# Minibinder designs against phage tail tube protein FII

The target was phage tail tube protein FII from Chitinophagaceae.

Target sequence: MNITVNKVTNANIFLDGVGYIGNAEEISLPDVQPKLVDHKGLGFIGEIELPAGGIQKMSAKIKWNAIYDSVMLKSYNFYTACRIMVRTSIETWEGGSRVAQRPCVIVIVGTWKKTGGLTFKPQDNVELETEISVTSYRLEIDNEEIVNIDVLTNKHRINGIDQNALYRENLGI

Starting binder sequence: HHHHHHRRRLAQLYQYAALMILFALQEGVNVDDLVEFARAFKRARKSAGDDEEIEKYARKAIKKFEEKYGPAFRKYLRKNQ

No binding measurements were used here; every structure and outcome was predicted.

## Ala11 to Trp and Val31 to Glu

In the starting binder, which served as the reference, Ala11 lay against target Leu166 and Glu169, and Val31 against target Ile90, Arg102 and Ile141. Compared with the reference, this design's predicted binding was judged far worse. It could not be placed reliably on the target. The bulk of tryptophan or a charge beside two isoleucines may have been responsible.

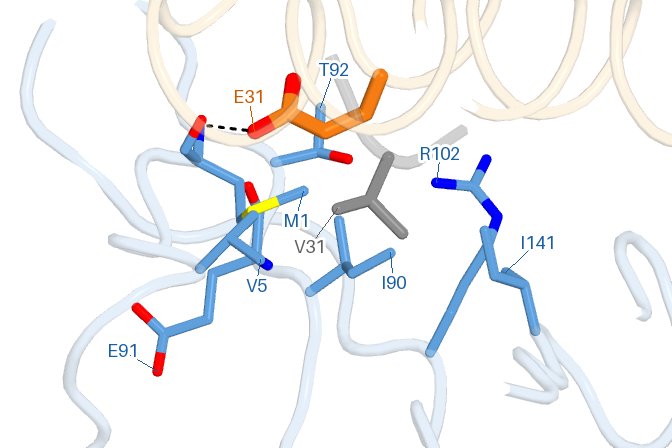
Val31 to Glu, with the old side chain gray, the new one orange, and target residues including Ile90, Arg102 and Ile141 blue. Here and below, any dashes link polar atoms that lie close in one sampled model; a bond that most other predictions lack is treated as absent in the text.

## Arg39 to Lys

Arg39, on binder helix 2, formed salt bridges with target Asp142 and Glu144 and hydrogen-bonded to the Asp142 backbone. Against the reference, the prediction came out worse. Lysine kept the Asp142 salt bridge and still touched Glu144, but lost the other polar links. Its single amine probably could not span the partners reached by arginine's broad guanidinium group.

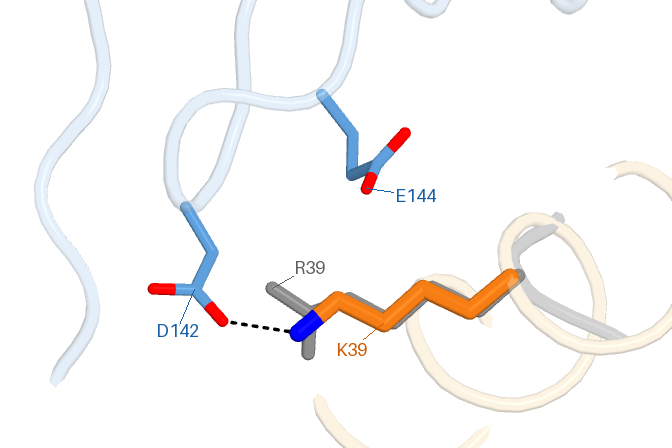
Arg39 to Lys beside target Asp142 and Glu144.

## Ala38 to Gln and Arg39 to Val

The backbone of binder Ala38 hydrogen-bonded to target Asn159, while its neighbor Arg39 paired with target Asp142 and Glu144. Following these replacements, predicted binding was reduced. Glutamine touched target Ile146 and hydrogen-bonded to Asn159 and the Glu145 backbone, but valine found no lasting partner. Losing the salt bridges may have outweighed the new bonds, although glutamine could also have been unfavorable.

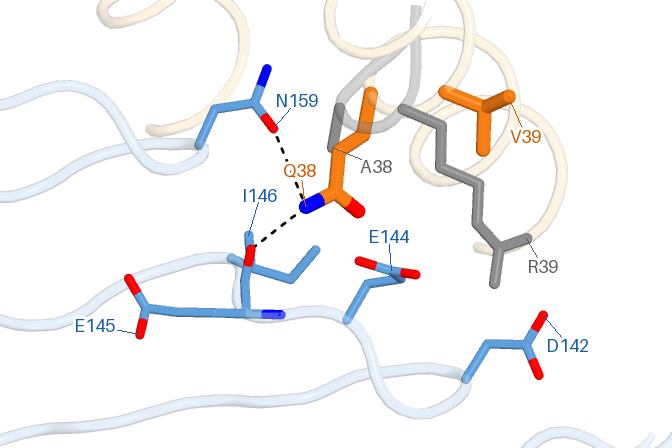
Ala38 to Gln and Arg39 to Val near target Asp142, Glu144, Glu145 and Asn159.

## Leu19 to Ala and Val35 to Arg

Leu19, on binder helix 1, nestled among target Pro34, Leu36, Leu50 and Pro51; Val35, on helix 2, met target Ile141 and Asp142. The model indicated a large impairment and gave no dependable bound structure. Alanine probably removed useful hydrophobic packing, and arginine may have been repelled by target Arg102, but their effects could not be separated.

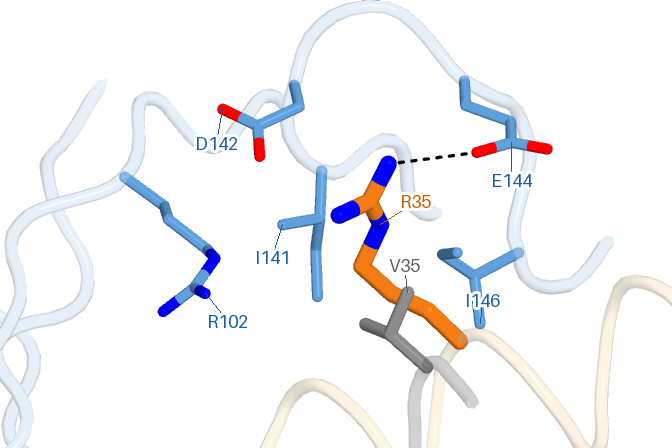
Val35 to Arg near target Arg102, Ile141 and Asp142.

## Ala38 to Pro

Binder Ala38, whose backbone bonded to target Asn159, was next replaced alone. Predicted binding went down. Proline only grazed target Ile146 and Asn159, and binder Gln26 lost its hydrogen bond to the backbone of target Val32. Lacking an amide hydrogen, proline may have distorted helix 2 and shifted the binder.

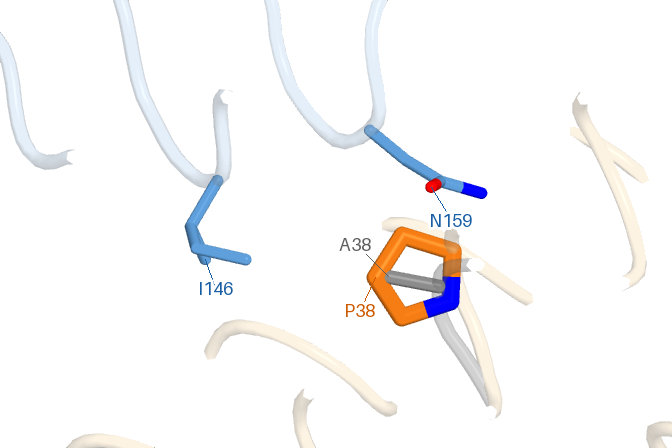
Ala38 to Pro beside target Ile146 and Asn159.

## Glu66 to Ile

Glu66, on binder helix 3, rested against target Phe44. This design's computed binding was judged about equivalent to that of the reference, which stayed in place. Isoleucine made no consistent target contact, suggesting that the original contact had contributed little.

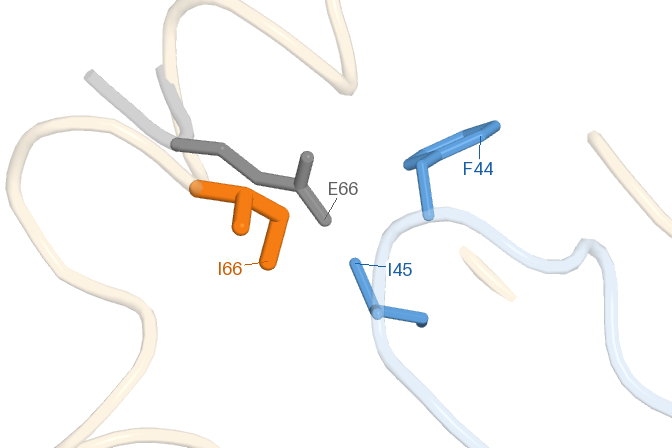
Glu66 to Ile with target Phe44 and Ile45.

## Leu13 to Phe

Leu13, on binder helix 1, only brushed target Leu42 and Phe44. Set against the reference, the prediction was worse. Phenylalanine packed against both residues, as a larger hydrophobic side chain might, so the contacts did not explain the decline.

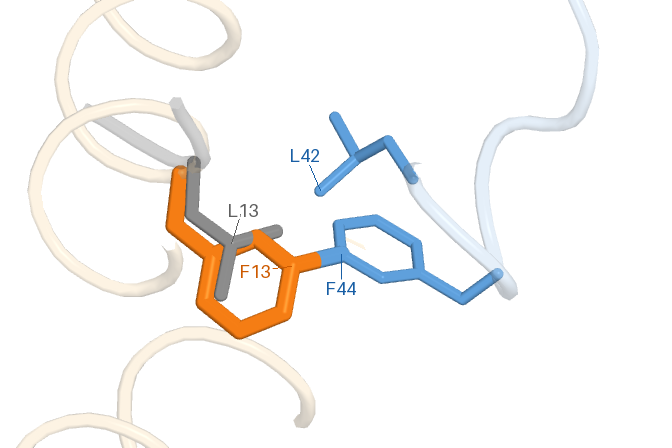
Leu13 to Phe beside target Leu42 and Phe44.

## Gly28 to Tyr and Arg45 to Trp

Gly28, in the loop between binder helices 1 and 2, lightly touched target Thr4 and Val5. Binder Arg45 lay against target Ile161 and hydrogen-bonded to the Asn159 backbone. After both replacements, modelled binding was greatly reduced. No trustworthy complex emerged. Tyrosine may have strained the loop, or tryptophan may have broken the hydrogen bond.

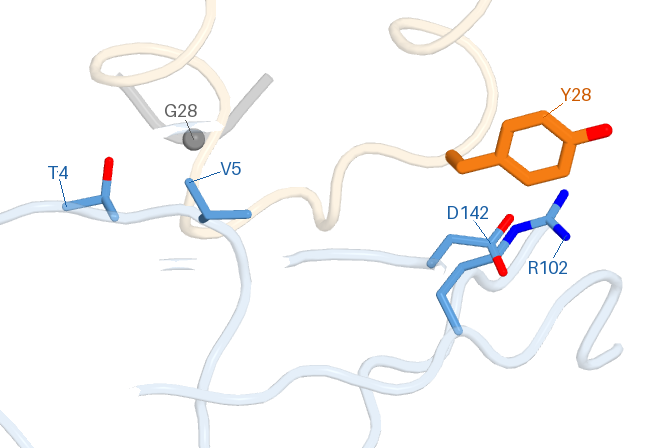
Gly28 to Tyr, overlaid on the reference pose, with target Thr4, Val5, Arg102 and Asp142.

## Tyr14 to Arg and Leu34 to Lys

Tyr14, on binder helix 1, covered target Ile161 and Leu166, while Leu34, on helix 2, skimmed target Val5 and Ile141. A severe impairment was predicted, with the binder's position left uncertain. Both replacements brought positive charge toward hydrophobic surfaces, where shedding water would probably be costly; neither could be blamed alone.

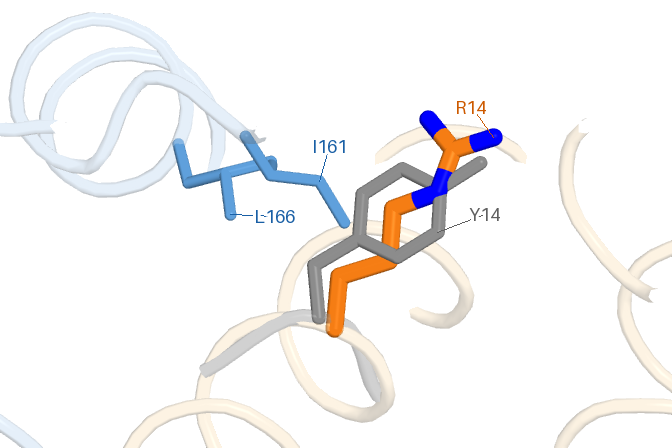
Tyr14 to Arg beside target Ile161 and Leu166.

## Gly28 to Gln

This design changed only the binder's loop glycine, which sat just within reach of target Thr4 and Val5. Expected binding fell sharply, and the model settled on no reliable arrangement. Since glycine made so little contact, its value probably lay in its small size or its ability to adopt unusual backbone angles.

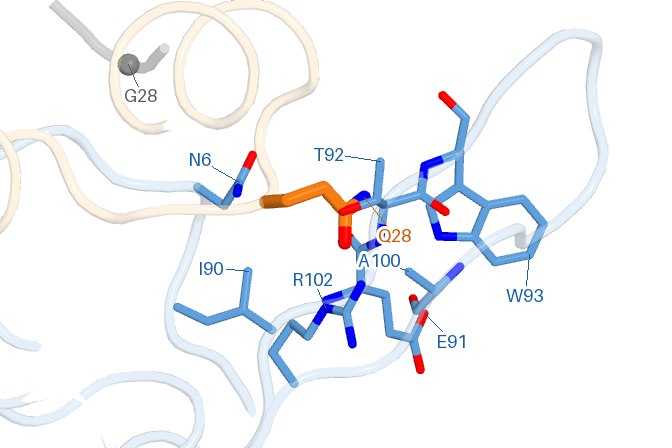
Gly28 to Gln, overlaid on the reference pose, with target Asn6, Ile90, Thr92 and Arg102.

## Ile62 to Val

Ile62, on binder helix 3, leaned on target Phe44. The design was judged roughly equal to the reference in predicted binding and was not carried forward. The shorter valine had no steady hold on the target, which suggested that this contact was dispensable.

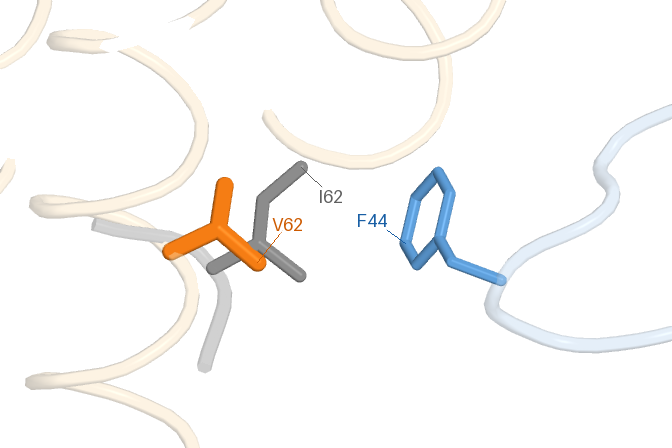
Ile62 to Val with target Phe44.

## Arg8 to Ile and Gly28 to Ala

Arg8, on binder helix 1, contacted target Asn170, and binder Gly28 bordered target Thr4 and Val5. Relative to the reference, the computed result was far worse, with no credible placement on the target. Together with the other Gly28 designs, this suggested that even a methyl group might disturb the loop, though losing Arg8 could also have mattered.

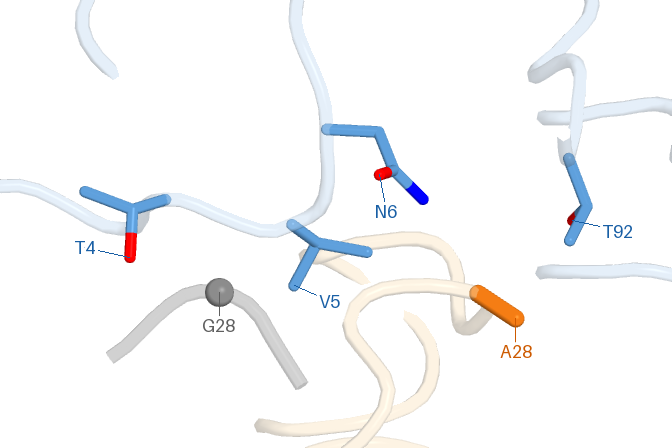
Gly28 to Ala, overlaid on the reference pose, with target Thr4, Val5, Asn6 and Thr92.

## Ala38 to Ile

This replacement put a branched side chain at binder Ala38, the backbone partner of target Asn159. With isoleucine, predicted binding was strongly reduced. The new residue packed against target Ile146 and Asn159, but the backbone hydrogen bond was absent, as it had been with glutamine and proline. Alanine probably allowed a close approach that larger residues hindered.

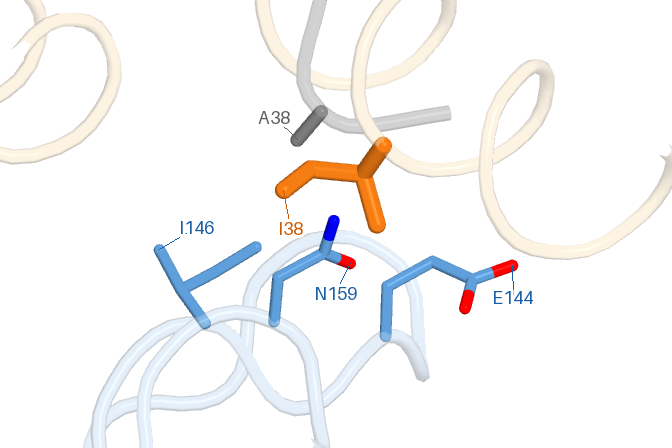
Ala38 to Ile near target Glu144, Ile146 and Asn159.

## Val35 to Met

Val35, on binder helix 2, sat against target Ile141 and Asp142. The prediction pointed to an improvement, and this design became the reference. Methionine kept the target Ile141 contact and reached Glu144 and Ile146, although binder Arg45 lost its bond to the target Asn159 backbone. A longer, flexible, uncharged side chain probably filled this partly hydrophobic surface more fully.

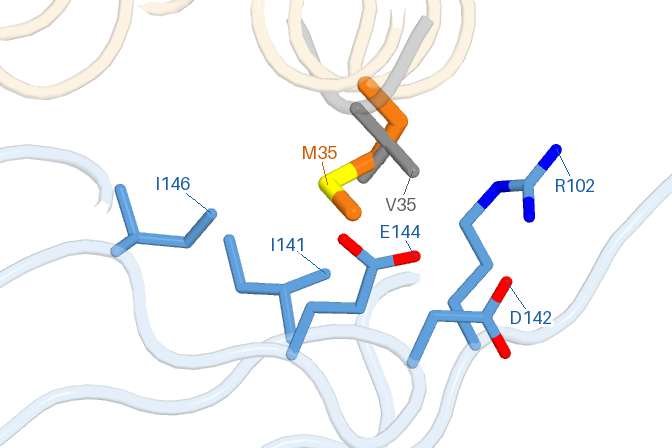
Val35 to Met among target Ile141, Asp142, Glu144 and Ile146.

## Glu66 to Thr

In the reference carrying Met35, binder Glu66 only grazed target Ile45. Predicted binding stayed about level, and the replacement was not kept. Threonine had no persistent target partner. Contacts shifted elsewhere, including a new hydrogen bond from binder Asn80 to target Gln33, with little apparent net effect.

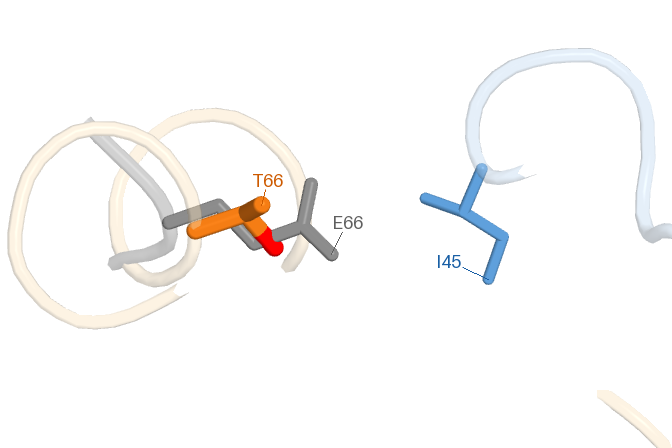
Glu66 to Thr with target Ile45.

## Glu66 to Ile alongside Met35

Isoleucine again replaced binder Glu66, now at the fringe of target Ile45. Compared with the reference, modelled binding was judged about the same, so glutamate remained. This time isoleucine packed against target Ile45, and binder Leu25 and Gln26 gained hydrogen bonds to target Asn6. Position 66 seemed too peripheral for its chemistry to matter much.

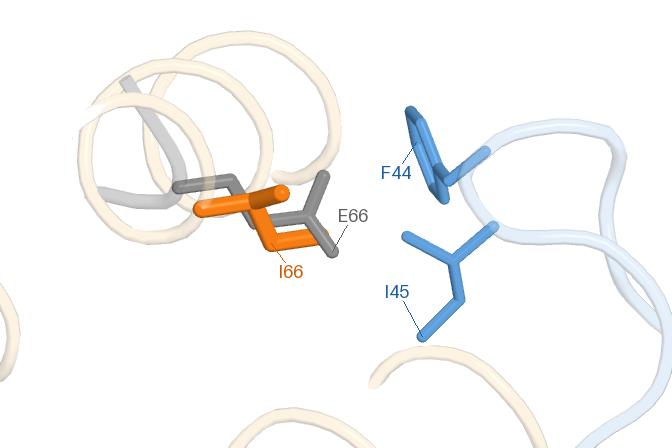
Glu66 to Ile in the Met35 binder, with target Phe44 and Ile45.

## Ala18 to Ser and Val31 to Ile

Ala18, on binder helix 1, touched target Ile158, and Val31, on helix 2, met target Ile90 and Arg102. Against the reference, the prediction came out better, and both replacements were kept. Serine retained the Ile158 contact and added a hydrogen bond to target Gln163. Isoleucine kept valine's partners, extended to target Ala100, Gln101 and Ile141, and bonded through its backbone to target Thr92. The added hydroxyl, the fuller packing or both could have produced the gain.

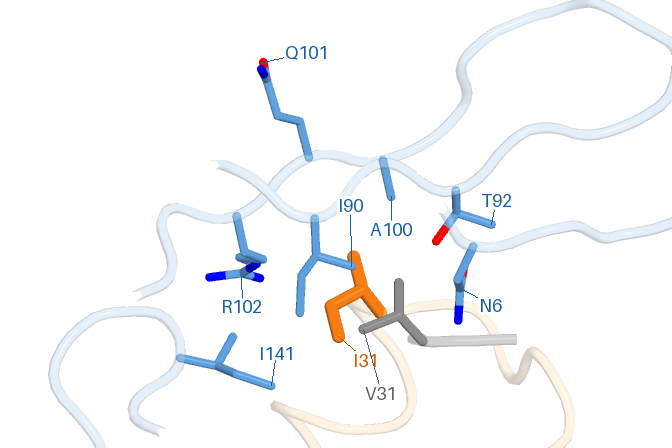
Val31 to Ile among target Ile90, Thr92, Ala100, Gln101, Arg102 and Ile141.

## Ala18 to Ser, Val31 to Ile and Val35 to Met together

The best design overall carried these three replacements. It was predicted to bind far better than the starting binder, and its interface was modelled with confidence.

Final binder sequence: HHHHHHRRRLAQLYQYASLMILFALQEGVNIDDLMEFARAFKRARKSAGDDEEIEKYARKAIKKFEEKYGPAFRKYLRKNQ

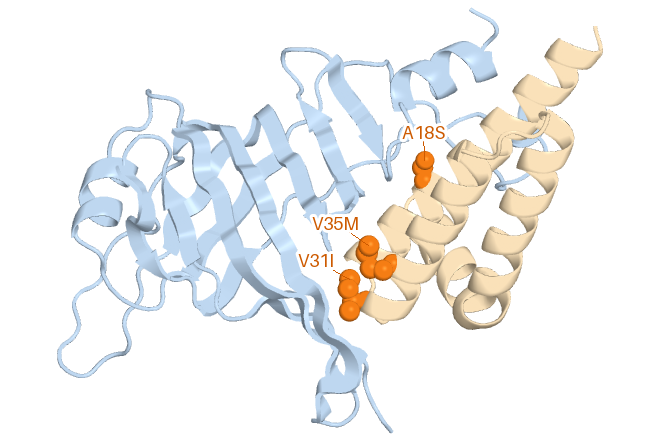
The whole final complex, with the target pale blue, the binder pale orange, and binder Ser18, Ile31 and Met35 as orange spheres.

## What the target wanted from a binder

On binder helix 2, the predictions favored moderately large hydrophobic side chains: methionine at 35 against target Ile141 and Ile146, and isoleucine at 31 against target Ile90 and its surroundings. The latter was supported only together with serine at binder position 18, a small hydrogen-bonding partner for target Gln163. The predictions also favored alanine at 38, close to target Asn159, and arginine at 39, bridging target Asp142 and Glu144.

Helix 1 supplied much of the remaining modelled interface through hydrophobic packing. Binder Tyr14 covered target Ile161 and Leu166, binder Leu19 and Leu22 met target Pro34, and binder Leu25 met target Leu139 and Ile146, though none was replaced alone. The following loop did best with glycine at 28, whereas positions 62 and 66 on helix 3 tolerated the replacements tried.

The predictions argued against adding a side chain at binder position 28, putting proline or bulk at 38, giving up arginine at 39, or placing phenylalanine at 13. Paired replacements also cautioned, less directly, against shrinking Leu19 or introducing charge at 14, 31, 34 or 35. Extra contacts alone did not ensure better predicted binding: the favored designs extended their packing while preserving the loop glycine, the close fit at 38 and the salt bridges at 39.